# Shaping a minibinder against a Bacillota RNA-binding protein

An arginine projects from the first helix of the target, an RNA-binding protein from Bacillota, amid a row of other basic side chains. Beside this charged face, a strand ending in a glycine loop offers backbone hydrogen bonding and a small nonpolar patch.

Target sequence: MLTNVQKRFLRKEAHDIDAIFQVGKGGVSPNLIKQVAEALEVRELIKISILQNCDEPKEEVAEMISSRSGSELVQIIGRTIILYKESRNKKQIQLP

The binder is a 94-residue minibinder that meets this site with helix 2, helix 3 and the loop between them.

Starting binder sequence: GEREKREVARILEELIRYFRRSDPELASEFAHYLKLLRNGEFSAKDIIENAIEDLRDEEEDERAAGLTGENLRVIRAIHEYVRRLKEIQRRLNQ

This is the structural model for those sequences.
């Protein structure tokens, strides 16, 4: 579980990151979760965009992805979700 | 609208000044919110939600550090900023 200091640090680290996944009308799929988990292992910190055609509440989408991918929810801002997970093989981000 | 956007920007500017010496990382986050608001990337409503969350996280940390005279002054300031942001939020939700 992230402390407030760690969340702040990760939000700052995320300022220049582009979203690499989108959630659309089909919602959150098992394939998306697999892709998210793989991306987190490589990058540790990612952004996901919730498209306007997704009718699910953004908070529910964020919880589902973080829970199923085993990641920490760093921030929900607008329709952007920021997730963190320490890599098992290639730790890159040093949390304060 | 534009009125609410200007009001939120003003509050963010005040928060940046308030925290820049005591918590430069928090001030930097408010500066980032101000940039996002001004470039139109996020709505005033989205910025308000996150600014309030950051302020409540800071209040939590202030309380955990002990209820000294200085900590209580910071907590009171946070409450006033949150009150102002919530008034704008209420107008935007109408």

All structures and binding outcomes here come from computation, and none is measured. Each variant mutates the parent sequence, meaning the best binder design up to that point.

## 1. Glu49 to Gln and Asp57 to Gly

Mutating Glu49 to Gln and Asp57 to Gly, both in helix 3, is predicted to weaken binding. Gly57 keeps the backbone hydrogen bond to target Asn4 but cannot pack against it or pair with target Lys7. Gln49 gives up the salt bridge to target Lys58, which binder Asp46 takes over. That compensation suggests position 57 as the costlier change, though neither is isolated.

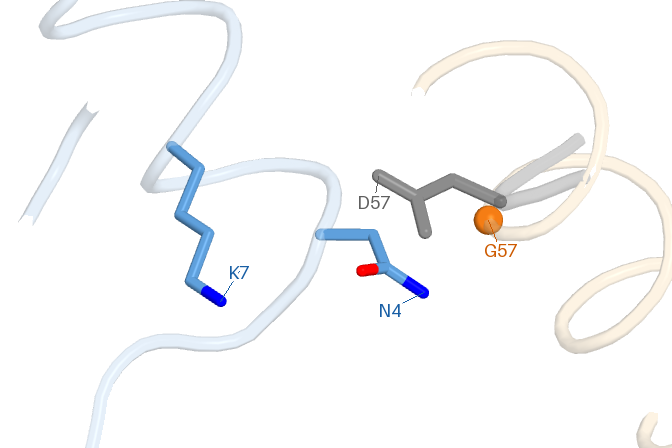
Asp57 to Gly beside target Asn4 and Lys7, with the old side chain gray, the new one orange and target residues blue. Dashes in these pictures mark polar contacts in a single prediction; the discussion ignores those that don't recur across predictions.

## 2. Glu53 to Tyr

Glu53 to Tyr, in helix 3, brings a large predicted loss. The glutamate forms a salt bridge with target Arg11, and with tyrosine there the binder cannot be placed reliably. A bulky, neutral ring is probably a poor substitute for a carboxylate facing arginine.

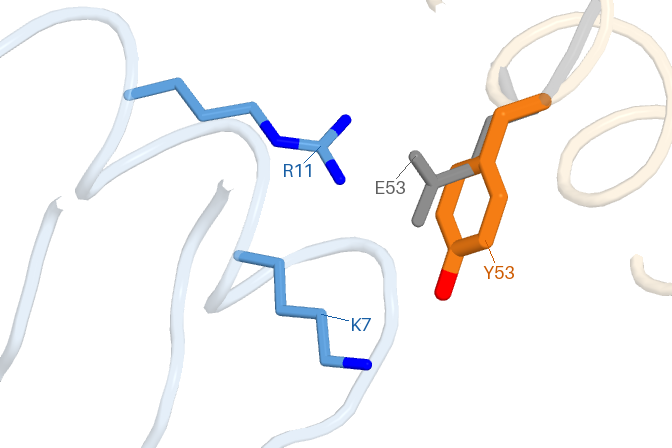
Glu53 to Tyr near target Lys7 and Arg11.

## 3. Phe42 to His

With Phe42 to His in the binder's loop, predicted binding is essentially unchanged. Phenylalanine rests against target Ile77 and Gly78, whereas histidine reaches only Ile77. This spot seems to tolerate a smaller, more polar ring, but the parent sequence keeps Phe42.

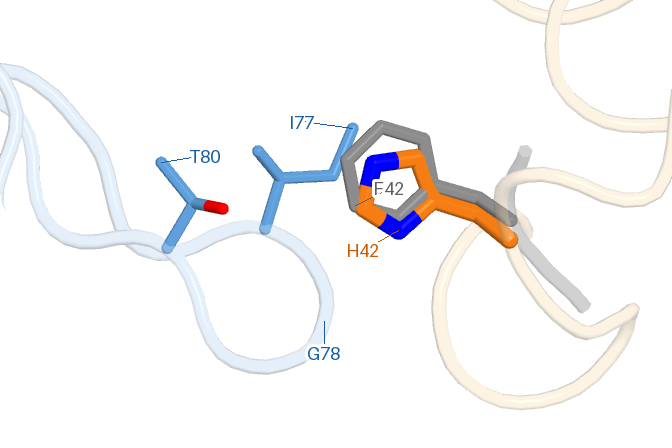
Phe42 to His with target Ile77, Gly78 and Thr80.

## 4. Asn50 to Leu and Glu53 to Tyr

Combining Asn50 to Leu with Glu53 to Tyr makes a far poorer predicted binder. In the parent sequence, Asn50 of helix 3 hydrogen-bonds to target Gln75 and the Ile76 backbone, and lies against Ile77. The variant has no dependable bound arrangement. Since Tyr53 does this on its own, we learn little about the leucine.

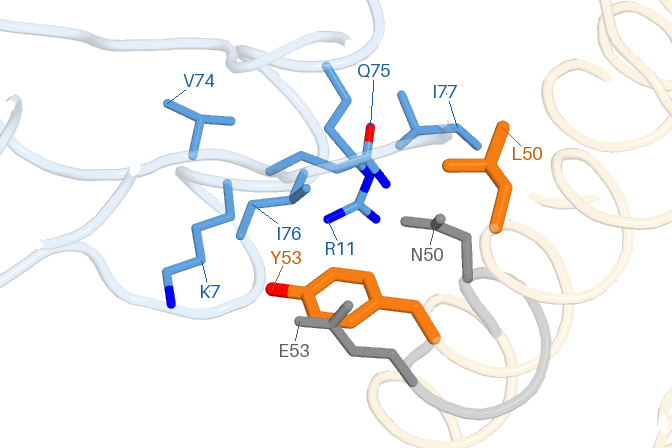
Asn50 to Leu and Glu53 to Tyr, with target Arg11, Gln75, Ile76 and Ile77.

## 5. Tyr33 to Phe and Asn50 to Glu

Tyr33 to Phe, in helix 2, together with Asn50 to Glu is predicted to diminish binding sharply. Both original residues hydrogen-bond to target Gln75 and touch target Ile77, while the variant's position on the target is uncertain. The missing hydroxyl, a longer charged side chain against the strand, or both could be responsible.

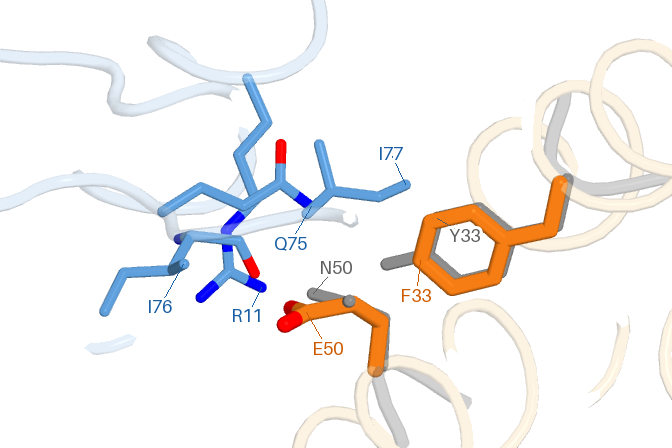
Tyr33 to Phe and Asn50 to Glu near target Arg11, Gln75, Ile76 and Ile77.

## 6. Asp57 to Glu

Asp57 to Glu is predicted to strengthen binding. Glutamate preserves the contacts with target Asn4 and Lys7 and adds a salt bridge to target Arg11, which binder Glu29 now also pairs with. The extra methylene probably lets the same charge reach between the lysine and arginine. This variant becomes the parent sequence.

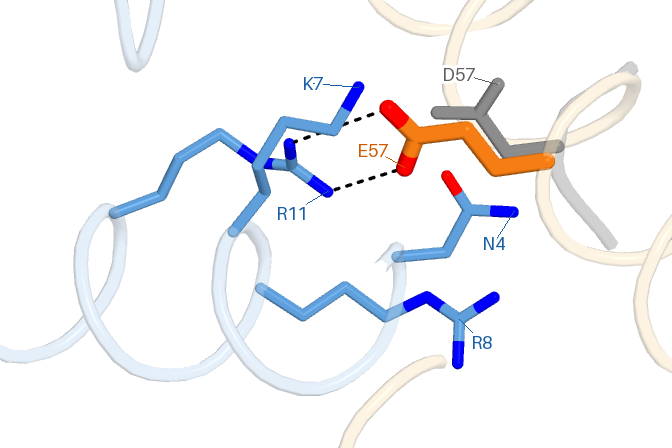
Asp57 to Glu among target Asn4, Lys7, Arg8 and Arg11.

## 7. Glu29 to Ile

Changing Glu29 to Ile in helix 2 gives a predicted loss. Glutamate lies along target Arg11 and pairs with its charge; isoleucine contacts target Arg8 instead, while binder Ser28 meets target Lys12. In this background, the new packing apparently does not repay the lost salt bridge.

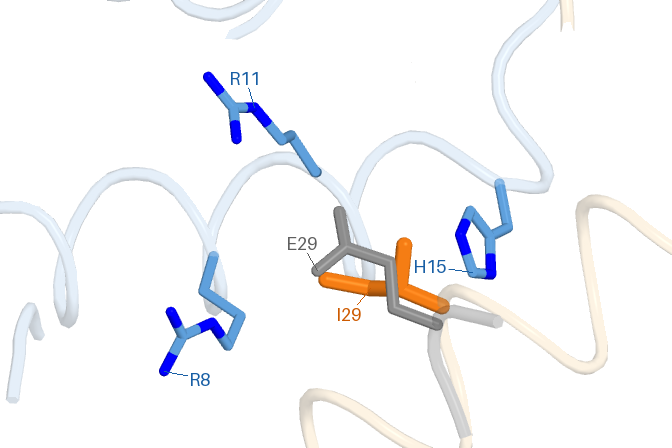
Glu29 to Ile with target Arg8, Arg11 and His15.

## 8. Glu57 to Tyr and Asp61 to Arg

With Glu57 to Tyr and Asp61 to Arg in helix 3, predicted binding is greatly reduced. Both acids engage target Asn4 in the parent sequence, and Glu57 also pairs with target Lys7 and Arg11. No convincing complex emerges for the variant, plausibly because it removes negative charge and brings positive charge to a basic surface.

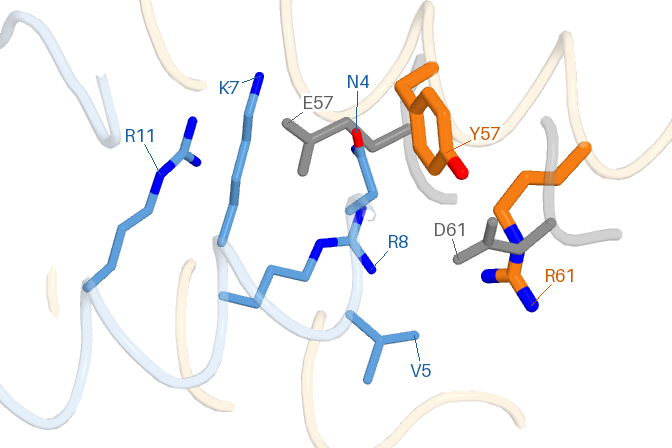
Glu57 to Tyr and Asp61 to Arg near target Asn4, Lys7, Arg8 and Arg11.

## 9. Phe42 to Val

Phe42 to Val leaves predicted binding about the same, so the parent sequence stands. Valine keeps the contact with target Ile77 but not Gly78, suggesting that no ring is needed. Binder Glu49 also loses its salt bridge to target Lys58 and sits near the like-charged target Glu59, without evident net cost.

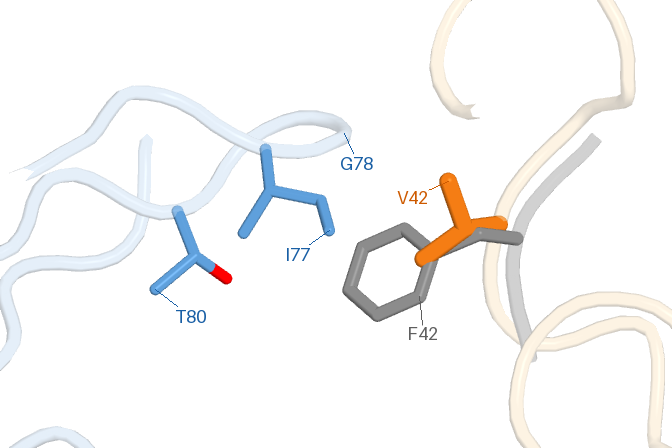
Phe42 to Val beside target Ile77, Gly78 and Thr80.

## 10. Glu29 to Ile and Phe42 to Val

Together, Glu29 to Ile and Phe42 to Val are predicted to boost binding. Ile29 again trades target Arg11 for Arg8, while Val42 now covers both target Ile77 and Gly78. Binder Glu25 exchanges its salt bridge with target Lys12 for packing against Arg8 and Lys12; binder Ser28 also meets Lys12, and binder Glu49 releases target Lys58.

Neither mutation helps alone, and the contacts do not clearly explain why the pair does. Both are carried forward.

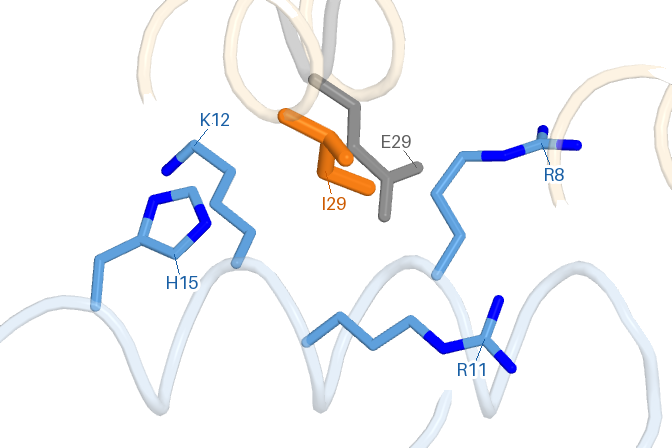
Glu29 to Ile among target Arg8, Arg11, Lys12 and His15.

## 11. Ser28 to Glu and Ile29 to Gln

Ser28 to Glu with Ile29 to Gln produces no clear predicted gain or loss, and neither is kept. Glu28 touches target Lys12 as serine does. Gln29 replaces packing against target Arg8 with a hydrogen bond to target His15, and binder Asp61 settles against target Asn4. These exchanges may roughly cancel.

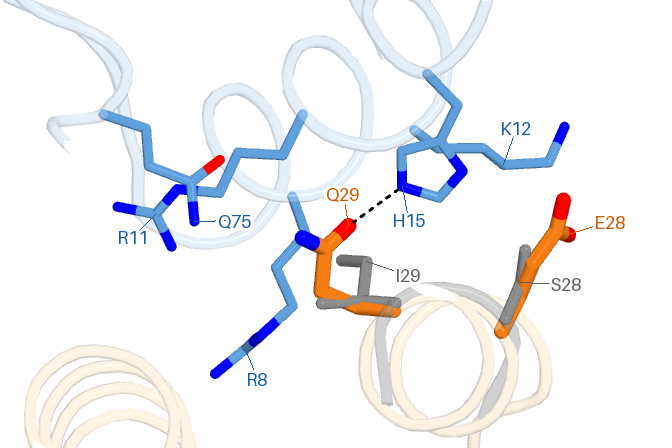
Ser28 to Glu and Ile29 to Gln, with target Arg8, Lys12 and His15.

## 12. His32 to Tyr and Asn50 to Ala

After His32 to Tyr in helix 2 and Asn50 to Ala, predicted binding is effectively unchanged, and the parent sequence stays. Tyrosine lies against target His15, as histidine does. Alanine still touches target Ile77 but loses the hydrogen bonds to Gln75 and Ile76. Those bonds appear dispensable here, unless the tyrosine masks their loss.

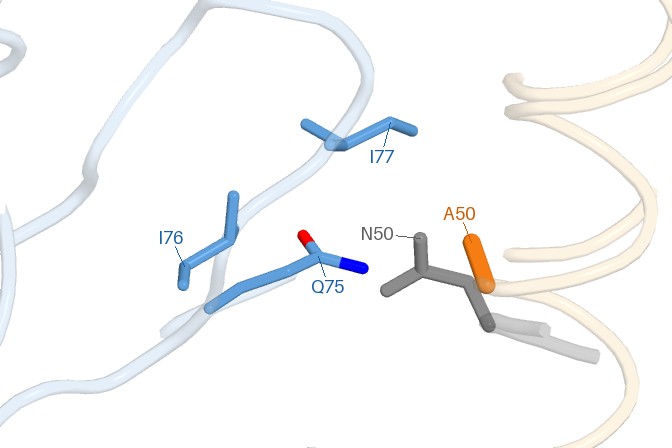
Asn50 to Ala beside target Gln75, Ile76 and Ile77.

## 13. Asp54 to Gly and Glu57 to Val

Asp54 to Gly and Glu57 to Val yield a much poorer predicted binder. Both positions lose their salt bridges to target Arg11. Val57 also loses target Lys7 and merely packs against target Asn4, to which binder Asp61 no longer hydrogen-bonds. Lost charge pairing is the likely cause, and glycine may also loosen helix 3.

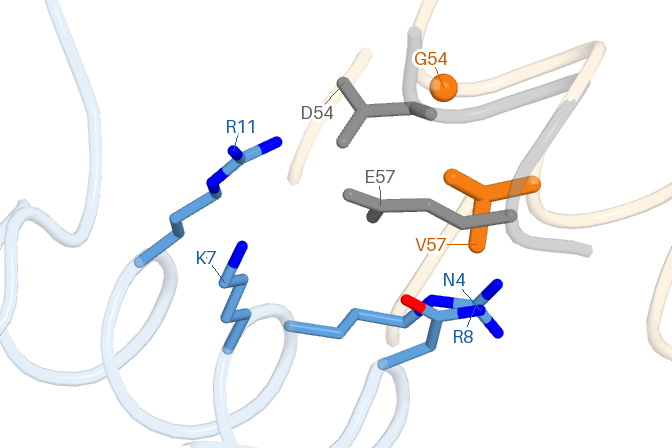
Asp54 to Gly and Glu57 to Val near target Asn4, Lys7, Arg8 and Arg11.

## 14. Glu25 to Ile and Glu58 to Leu

With Glu25 to Ile in helix 2 and Glu58 to Leu in helix 3, predicted binding is improved. Ile25 keeps the packing against target Arg8 and Lys12 and adds Phe9, while binder Ile29 extends to target Arg11 and Lys12. Leu58 only grazes target Arg8, which loses its salt bridges to binder Glu58 and Asp23.

Nonpolar contact with the phenyl ring and the aliphatic stems of the basic residues plausibly outweighs those bridges, though neither mutation is tested alone. Both enter the parent sequence.

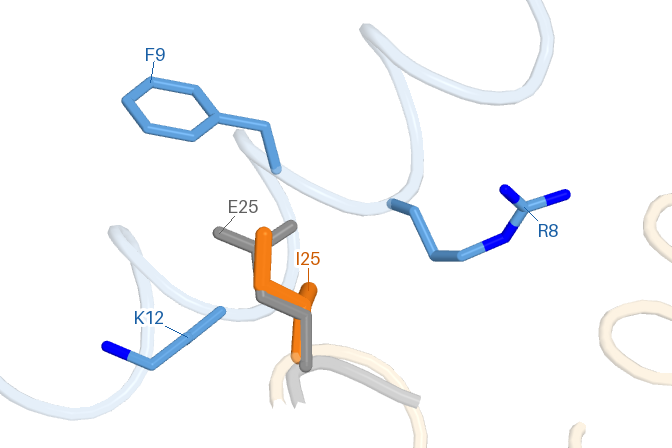
Glu25 to Ile with target Arg8, Phe9 and Lys12.

## 15. Asp46 to Thr

Asp46 to Thr, early in helix 3, is predicted to weaken binding substantially. Aspartate pairs with target Lys58 and rests on Gly78; neutral threonine touches target Ile77 instead. Binder Leu26 and Ile29 also lose contacts along the target helix, so this acid may help seat the whole binder.

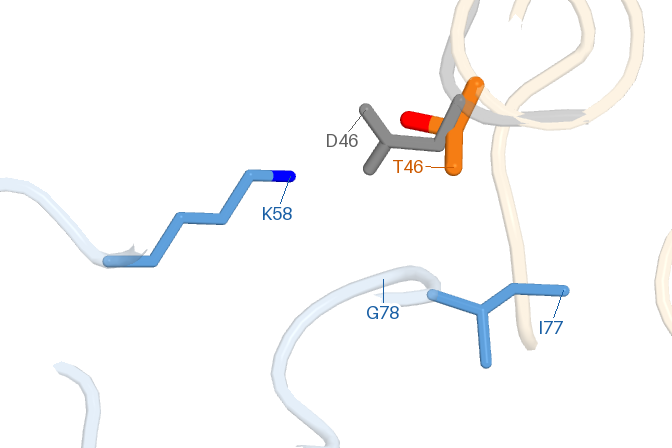
Asp46 to Thr near target Lys58, Ile77 and Gly78.

## 16. Ile25 to Pro and Asp54 to Leu

Ile25 to Pro plus Asp54 to Leu results in a predicted loss. Proline retains target Lys12 but not Arg8 or Phe9, and neighboring helix 2 contacts thin out. Leu54 swaps the salt bridge with target Arg11 for packing against Arg8. Helix distortion and lost charge could both contribute.

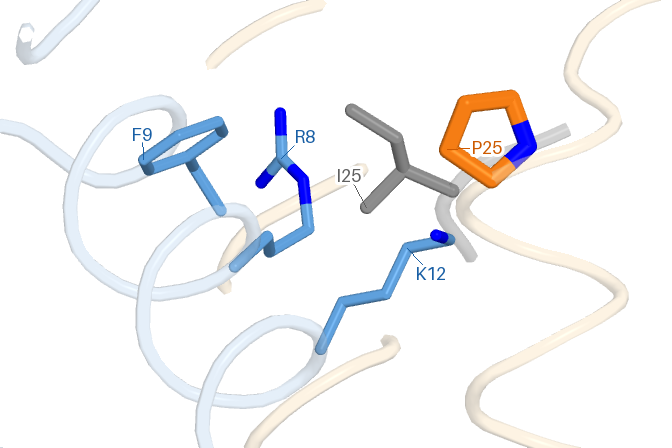
Ile25 to Pro beside target Arg8, Phe9 and Lys12.

## 17. Leu58 to Pro

Leu58 to Pro is predicted to diminish binding. Either residue only brushes target Arg8, but binder Glu57 shifts from target Lys7 to Arg8, which binder Asp23 also rejoins. Proline lacks a backbone amide hydrogen and probably disturbs helix 3, redirecting its neighbor.

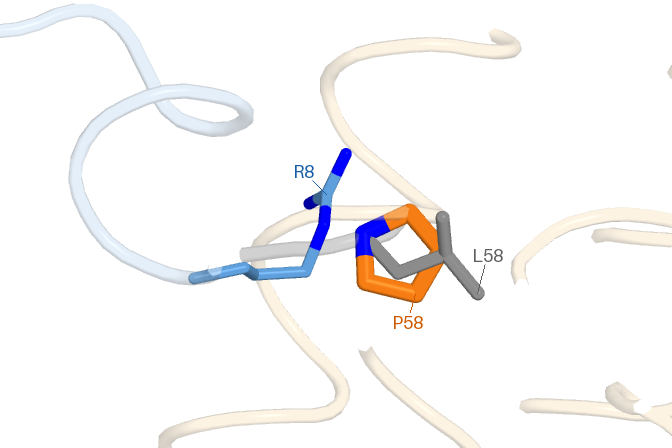
Leu58 to Pro near target Arg8.

## 18. Ser28 to Glu

Ser28 to Glu alone leaves predicted binding about level and is not retained. Both side chains touch target Lys12, and the glutamate forms no salt bridge. A nearby opposite charge does not guarantee a useful pair.

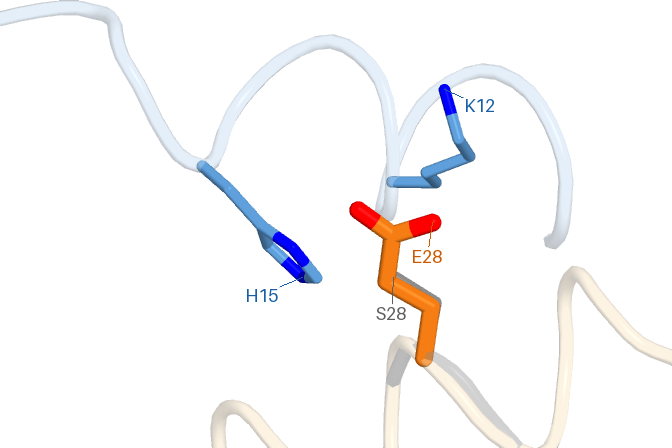
Ser28 to Glu with target Lys12 and His15.

## What this target wants from a binder

The best design is variant 14, a far better predicted binder than the start, with a confidently modelled interface. It carries Glu25 to Ile, Glu29 to Ile, Phe42 to Val, Asp57 to Glu and Glu58 to Leu.

Final binder sequence: GEREKREVARILEELIRYFRRSDPILASIFAHYLKLLRNGEVSAKDIIENAIEDLRELEEDERAAGLTGENLRVIRAIHEYVRRLKEIQRRLNQ

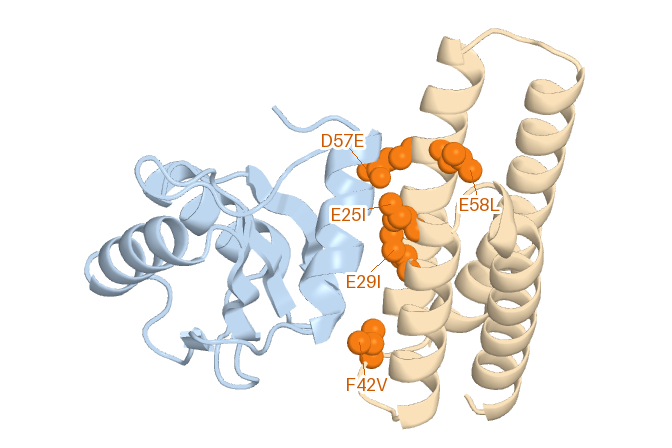
The final complex, with the target pale blue, the binder pale orange and side chains that differ from the start as orange spheres.

The predictions favor an acidic helix 3. Binder Glu53, Asp54 and Glu57 surround target Arg11, with glutamate preferred over aspartate at 57, where it also pairs with target Lys7. At one end, binder Asp46 meets target Lys58; at the other, binder Glu60 and Asp61 hydrogen-bond to target Asn4.

On helix 2, they favor nonpolar side chains at 25 and 29, covering target Phe9 and the stems of Arg8, Arg11 and Lys12. Context matters, since Ile29 helps only alongside Val42, and Ile25 arrives with Leu58. Binder Tyr33, Val42 and Asn50 gather around target Ile77. Positions 28 and 42 tolerate some variety, as do 32 and 50 in the tyrosine and alanine pairing.

The predictions argue against removing the acids at 46, 53, 54 or 57, adding positive charge opposite the basic helix, combining Phe33 with Glu50, and placing proline in either contact helix.